Designing a minibinder against ZapA

The target is cell division protein ZapA from Coprococcus catus.

Target sequence: MASKTDVQVLLGGKVYTLSGYESEEYLQKIALYINNKMTELNQMPGYKRMGSDMQKTLLELNMADDYYKARKRISELEADLEDKDKAEYDLKHELISAQIQLDESTKKIDQLKDEINELQKQIVKLEAKAERQND

Starting binder sequence: SSGSDEEEDEAMLKYLKKIIASAIRIGREVLADPKKVKDLDALGLAKFKAEKALFVVDLGFNAPSQKEVADEFREALNEILEAVDEAEAAN

Here is the predicted structure of the unmutated complex.
């Protein structure tokens, strides 16, 4: 049972009651963002002399610009993540392939060591046999 | 009037030109990108900014000396709005 939350926020020096399913913390962040934009605009030469319709329109355009830039940045980050996922996938396959090759080489080295060992045993036997036949 | 009023008016006009130019640039970027031109949210944003920028032109560029600049802005913004309408109809 979700219930609406009524939150009072200050926007441009006036109190408004916002109603919705969002938390008070979220709505206060929205109010803070809007108030900061209004503060920036009030610092612009001539802004305070503009009619209220122009002031509202400039605020709307500034917020829309921020939204566009944020969406553009999100799209760039999503593309970067896709590229990194592909690179990680490729690196994991290279690592697995290299490990398989290492394992195979290790087995080959062990086999060759065994063969060397057996050949050395045969050499000792043949040297001993040859010595007895010369006598 | 004082020199500071003239400096304030020049700074104000410079800012209005900047924000109108931004709306034109964004509208053109959305219309030129094959992915964004099919994204109804991006088209809606381009339309919203262009419509509001036209309001800025109408409210802020009323002096006879500003007519040429205002007409140039209106032409660019109306071109964007027409292209957005065509893109919306094609979706």
């Amino acid at each position: 049972m979700a219930s609406k939350t009524d939150v009072q926020v200050l926007l441009g020096g006036k109190v408004y009651t916002l109603s919705g399913y969002e938390s008070e913390e979220y709505l206060q962040k929205i109010a803070l963002y809007i108030n900061n934009k209004m503060t920036e605009l009030n610092q612009m030469p001539g802004y305070k002399r503009m009619g209220s319709d122009m002031q509202k329109t400039l605020l709307e355009l500034n917020m829309a610009d921020d939204y566009y830039k944020a969406r553009k940045r999100i799209s760039e980050l999503e593309a970067d993540l896709e590229d990194k996922d592909k690179a990680e996938y490729d690196l994991k396959h290279e690592l697995i392939s290299a490990q398989i090759q290492l394992d195979e080489s290790t087995k080959k080295i062990d086999q060759l060591k065994d063969e060397i060992n057996e050949l050395q045993k045969q050499i000792v036997k043949l040297e001993a046999k040859a010595e007895r036949q010369n006598d | 009037s004082s020199g500071s009023d003239e400096e304030e008016d020049e700074a104000m006009l410079k800012y209005l030109k900047k924000i109108i130019a931004s709306a034109i640039r964004i509208g053109r970027e959305v219309l030129a990108d094959p992915k964004k031109v099919k994204d109804l949210d991006a088209l809606g944003l381009a339309k919203f900014k262009a419509e509001k920028a036209l309001f800025v032109v109408d409210l802020g560029f009323n002096a006879p000396s500003q007519k040429e600049v205002a007409d140039e802005f209106r032409e660019a913004l109306n071109e964007i709005l027409e292209a957005v309408d065509e893109a919306e109809a094609a979706n």

All structures and binding effects described here are computed predictions, and none has been measured.

1. What does the replacement K52L do to the starting binder? It makes a far poorer predicted binder, and the starting design remains the current lead. K52, in the binder's second helix, lies against target T57, E60 and L61 and forms a salt bridge with E60. Leucine offers a nonpolar surface but no charge, and the variant cannot be placed reliably on the target. This suggests that the charge pairing, or the reach of lysine, matters here.

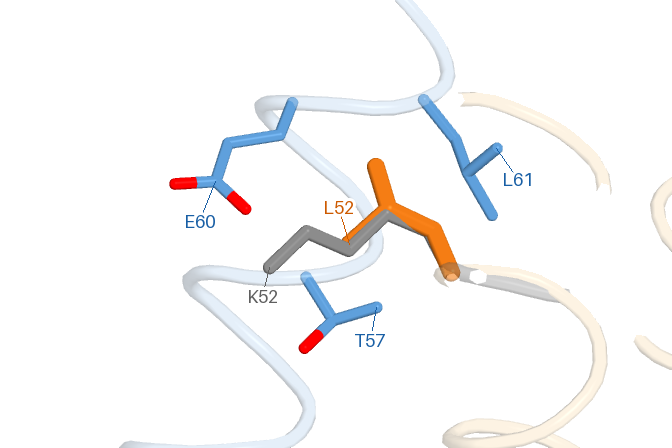
K52L is shown beside target T57, E60 and L61, with the old side chain gray, the new one orange and the target's residues blue. In every panel, a dashed line is a polar contact in that particular model; the discussion ignores those that don't recur across predictions.

2. How does the binder fare with E8H+Y15K, both in its first helix? Predicted binding is far poorer, so neither replacement is kept. E8 touches target P45 and G46 and pairs with R49, while Y15 rests on target M44 and L58 and hydrogen bonds to N62. The variant has no dependable bound structure. Removing the acid or putting a charge among nonpolar side chains could each be responsible, and this step cannot separate them.

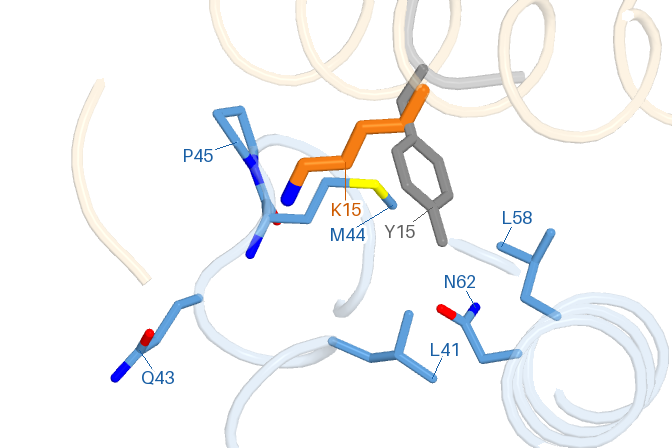
Y15K is overlaid on the earlier design's pose, near target M44, L58 and N62.

3. What happens with Y15P? The result is a far poorer predicted binder with an uncertain position on the target, and the current lead stands. Proline has neither the ring that covers target M44 and L58 nor a hydroxyl for target N62. It also lacks the backbone NH that a helix uses for hydrogen bonding, so distortion of the binder's first helix may add to the loss.

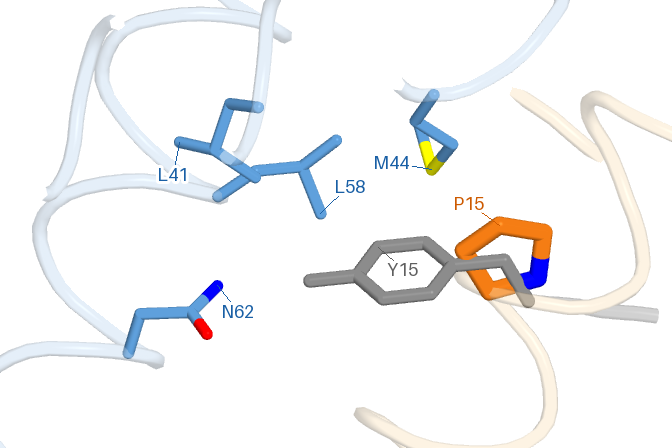
Y15P is overlaid on the earlier design's pose, near target L41, M44, L58 and N62.

4. What is the effect of Y15R+D41E? This pair also gives a far poorer predicted binder and is dropped. In the current lead, D41 of the binder's second helix hydrogen bonds to target Y67 and forms a salt bridge with R71. Glutamate keeps that charge on a longer arm, while arginine brings a charge to the nonpolar patch at target M44 and L58. No trustworthy complex emerges. Position 15 is the likelier culprit given step 3, but D41E is not tested alone.

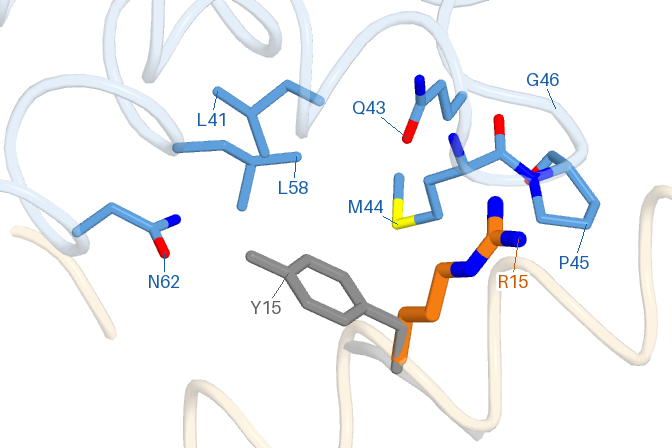
Y15R is overlaid on the earlier design's pose, near target M44, P45, L58 and N62.

5. Where does K36F+N62Q, a pair of replacements in the binder's loops, leave the design? It is a better predicted binder and becomes the current lead. K36 hydrogen bonds to target Y68, whereas F36 spreads its ring across Y68, K72 and S75. Binder V30 also comes to touch Y68, while binder L59 loses target D53. Binder position 62 has no lasting target contact with either side chain. The broader surface of F36 is therefore a plausible source of the gain, although no variant isolates it.

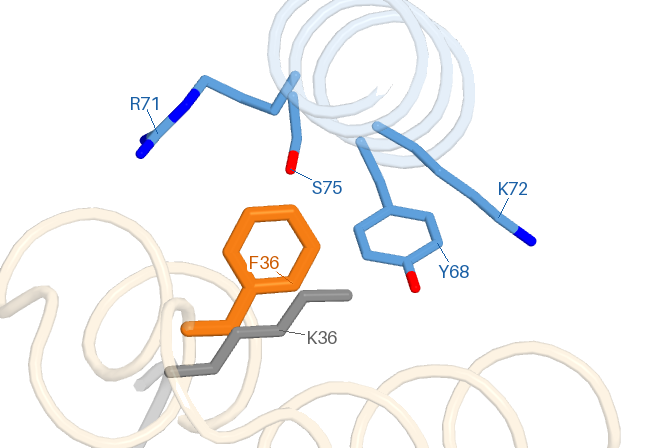
K36F is shown with target Y68, R71, K72 and S75.

6. How does I26E+F36V compare with the current lead? It is a poorer predicted binder and is set aside. E26, in the binder's first helix, still touches target Y68 as I26 does, but it puts a negative charge close to target D65. The smaller V36 makes no consistent contact, giving up Y68, K72 and S75. Binder K49 also trades its hydrogen bond to the backbone of target L61 for closer contact with D65. Charge repulsion and lost surface may both contribute.

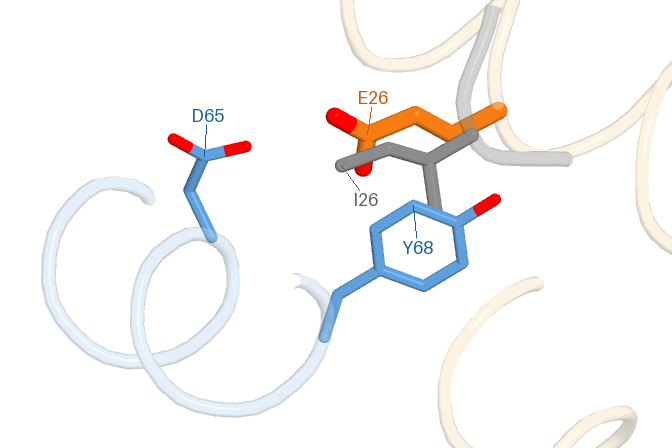
I26E is shown with target D65 and Y68.

7. What comes of K49E+K52F in the binder's second helix? Predicted binding becomes far poorer, and the current lead is unchanged. K49 lies along target L61 and A64, hydrogen bonds to the L61 backbone and pairs with D65, while K52 pairs with target E60. The replacements remove both salt bridges and would bring an acid toward D65. With no reliable placement for the variant, the blame cannot be divided, though step 1 shows that changing K52 can be enough.

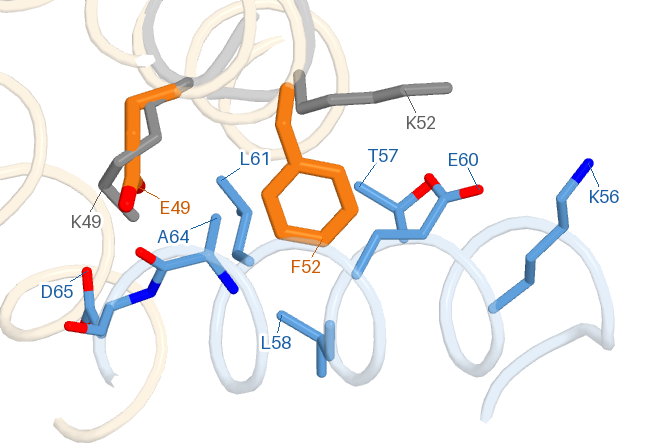
K49E+K52F is overlaid on the earlier design's pose, near target T57, E60, L61, A64 and D65.

8. What does F55K do in the same helix? Predicted binding stays about the same, and the current lead keeps F55. The ring sits against target D53 and T57, whereas lysine only grazes T57 and forms no salt bridge with D53. Elsewhere, binder L16 gains contact with target M54, binder V56 with T57 and binder L59 with D53. These gains may offset the loss, and the ring appears dispensable.

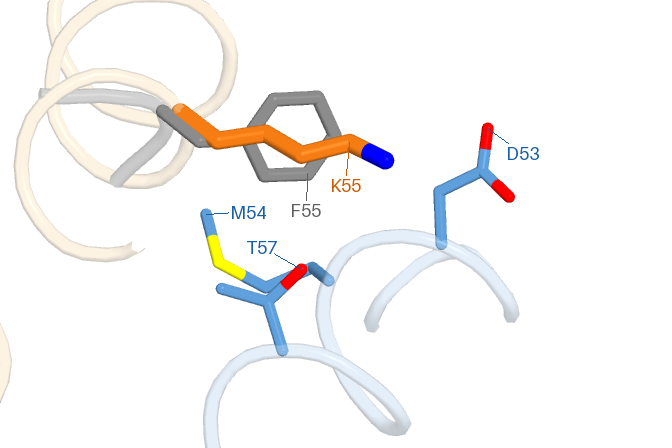
F55K is shown with target D53, M54 and T57.

9. How does E29R+K49M turn out? It is neither a better nor a poorer predicted binder to any clear degree, and is not carried forward. In the binder's first helix, E29 hydrogen bonds to target Y68 and pairs with K72. R29 still touches Y68 but sets its positive charge near K72. M49 gives up the polar bonds of lysine while lying against target L61, A64 and D65, and binder I19 loses target L58. Either both replacements are mild, or one compensates for the other.

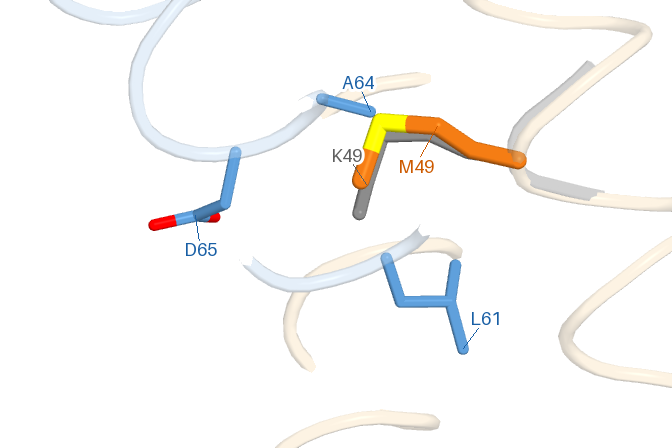
K49M is shown with target L61, A64 and D65.

10. What does K52L do in a binder that now carries K36F+N62Q? Once again it yields a far poorer predicted binder, which is discarded. In the current lead, K52 touches target T57 and L61 and keeps its salt bridge with E60. With leucine, the binding arrangement is unresolved. The same result in two backgrounds strengthens the inference that this site needs a positive partner for E60.

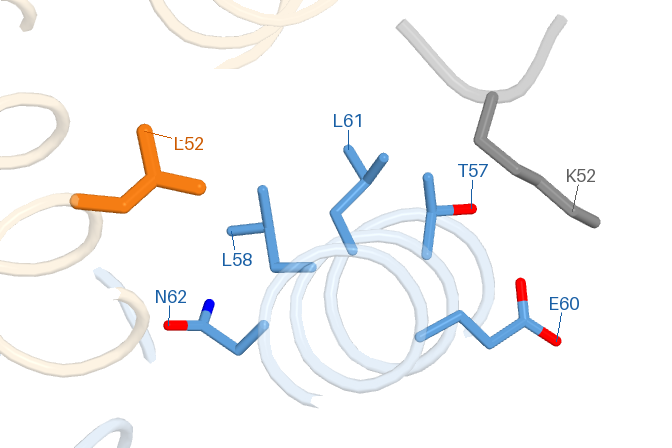
K52L is overlaid on the earlier design's pose, near target T57, E60 and L61.

11. What follows from K49Y? The design becomes a poorer predicted binder, so the current lead retains K49. Tyrosine lies against target L61, A64 and D65 and hydrogen bonds to D65, in place of the salt bridge with D65 and the hydrogen bond to the L61 backbone. Methionine loses those same bonds in step 9 with no net cost, albeit alongside E29R. The bulky, rigid ring may therefore be the problem, though the contacts do not show this directly.

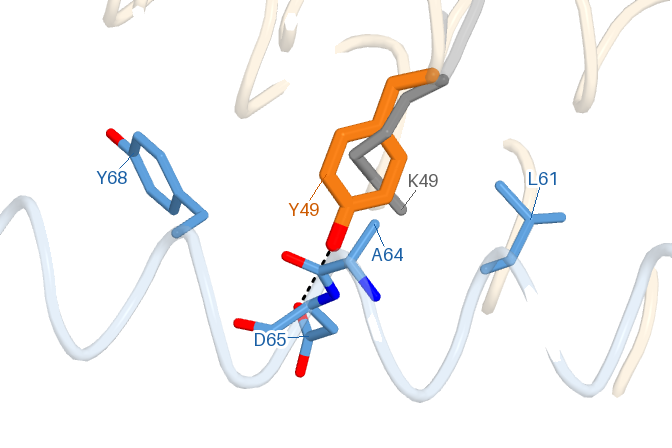
K49Y is shown with target L61, A64, D65 and Y68.

12. How does the binder respond to V56A in its second helix? A far poorer predicted binder results, and valine stays. V56 rests against target M54, and the alanine variant has no well-defined position on the target. Trimming the branched side chain to a methyl group probably leaves a gap beside M54. The effect is large for so small a contact, so valine may also help hold the binder's own shape.

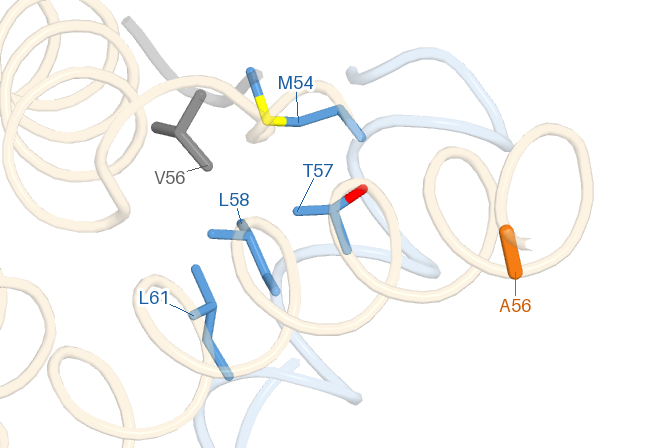
V56A is overlaid on the earlier design's pose, near target M54, T57, L58 and L61.

13. What is the outcome of D9G in the binder's first helix? Predicted binding is far poorer, and the replacement is rejected. D9 forms a salt bridge with target R49, and without it the modelled complex is unreliable. Glycine both removes the charge and tends to loosen a helix, so the loss could reflect the missing bridge, a less stable helix or both.

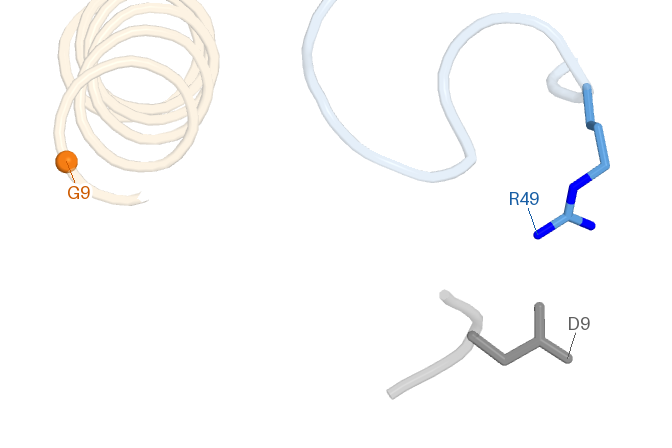
D9G is overlaid on the earlier design's pose, near target R49.

14. What does G60V bring to the binder's second helix? It gives a poorer predicted binder and is not adopted. Glycine only brushes target M54, and valine does no more despite its added bulk. Meanwhile, binder I19 loses contact with target L58. The larger side chain may nudge the binder's helices out of position, but the local contacts do not explain the decline.

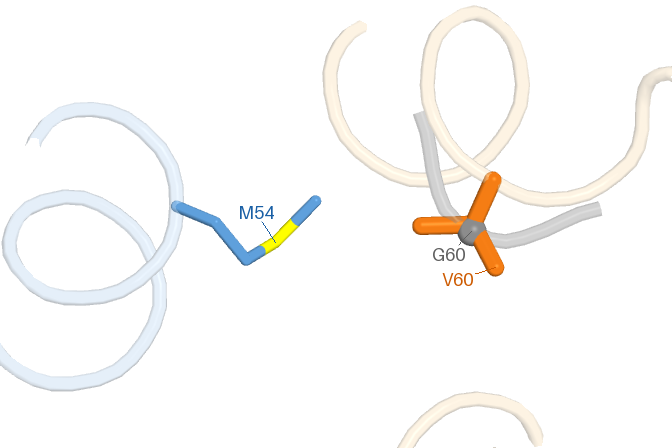
G60V is shown with target M54.

15. How does the design fare with K49I? It is a better predicted binder and takes over as the current lead. Isoleucine keeps the contacts with target L61 and A64 while giving up the salt bridge with D65 and the hydrogen bond to the L61 backbone. Binder F36 also loses contact with target Y68. No new contact accounts for the gain, but a compact nonpolar side chain may suit L61 and A64 better than a charged one. That reading fits the tolerance of methionine in step 9 and the poorer showing of tyrosine.

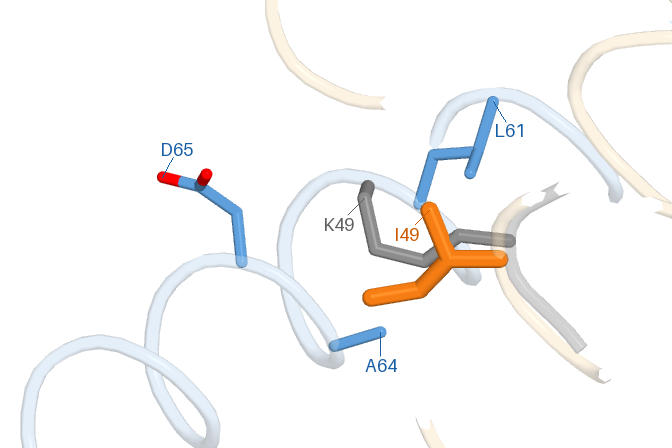
K49I is shown with target L61, A64 and D65.

16. What does Y15L do to the current lead? Predicted binding is essentially unchanged, and Y15 is retained. Leucine touches target M44 and P45 but gives up L58 and the hydrogen bond to target N62. Binder M12 gains target P45 and binder L16 gains M44, while binder I19 loses L58 and L61 and binder S22 loses its hydrogen bond to D65. Set beside steps 2 to 4, this suggests that position 15 needs a nonpolar, helix-compatible side chain more than it needs the hydroxyl.

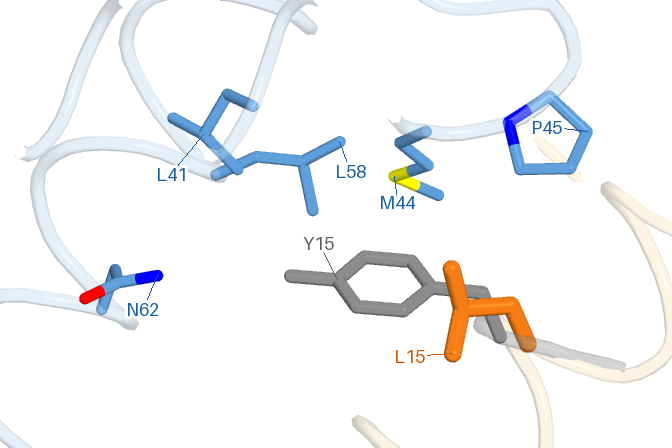
Y15L is shown with target M44, P45, L58 and N62.

17. What is the effect of F55Y? The variant is about as good a predicted binder as the current lead, which stays in place. Tyrosine keeps the contacts with target D53 and T57 and adds a hydrogen bond to D53, and binder F36 regains target Y68. The new bond may merely replace bonds to water. As in step 8, position 55 appears tolerant.

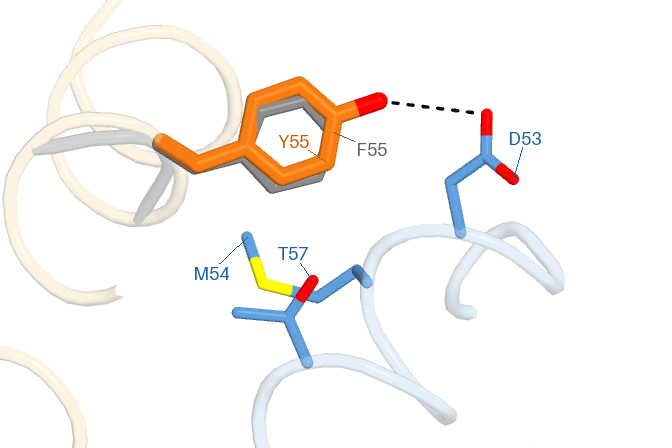
F55Y is shown with target D53, M54 and T57.

The best design overall is the one from step 15, carrying K36F+K49I+N62Q. It is a far better predicted binder than the starting design, and its interface is modelled with confidence.

Final binder sequence: SSGSDEEEDEAMLKYLKKIIASAIRIGREVLADPKFVKDLDALGLAKFIAEKALFVVDLGFQAPSQKEVADEFREALNEILEAVDEAEAAN

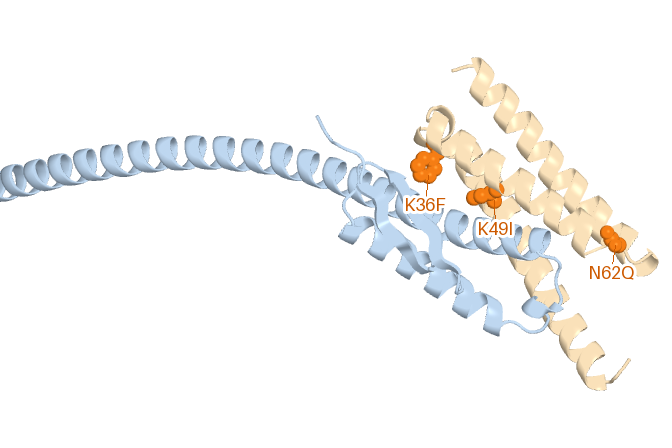
The whole final complex is shown with the target pale blue, the binder pale orange and the side chains that differ from the start as orange spheres.

Against ZapA, the predictions favor nonpolar side chains along the target surface formed by M44, M54, L58, L61, A64 and Y68. On the binder, this means tyrosine or leucine at 15, a compact isoleucine at 49 and valine at 56, supported in the model by L16, I19, I26, L45 and F48. Phenylalanine at binder position 36, against target K72 and S75, also appears useful, though the evidence comes from paired replacements.

The predictions also favor particular charged partners, above all binder K52 for target E60 and binder D9 for target R49. The salt bridge from binder position 49 to target D65 is expendable, and binder position 55 accepts phenylalanine, tyrosine or lysine. The binder replacements to avoid are leucine at 52, proline at 15, glycine at 9, alanine at 56, tyrosine at 49 and valine at 60. With less certainty, since they appear only in pairs, the predictions also disfavor a positive charge at 15 and an acid at 26 or 49, close to target D65.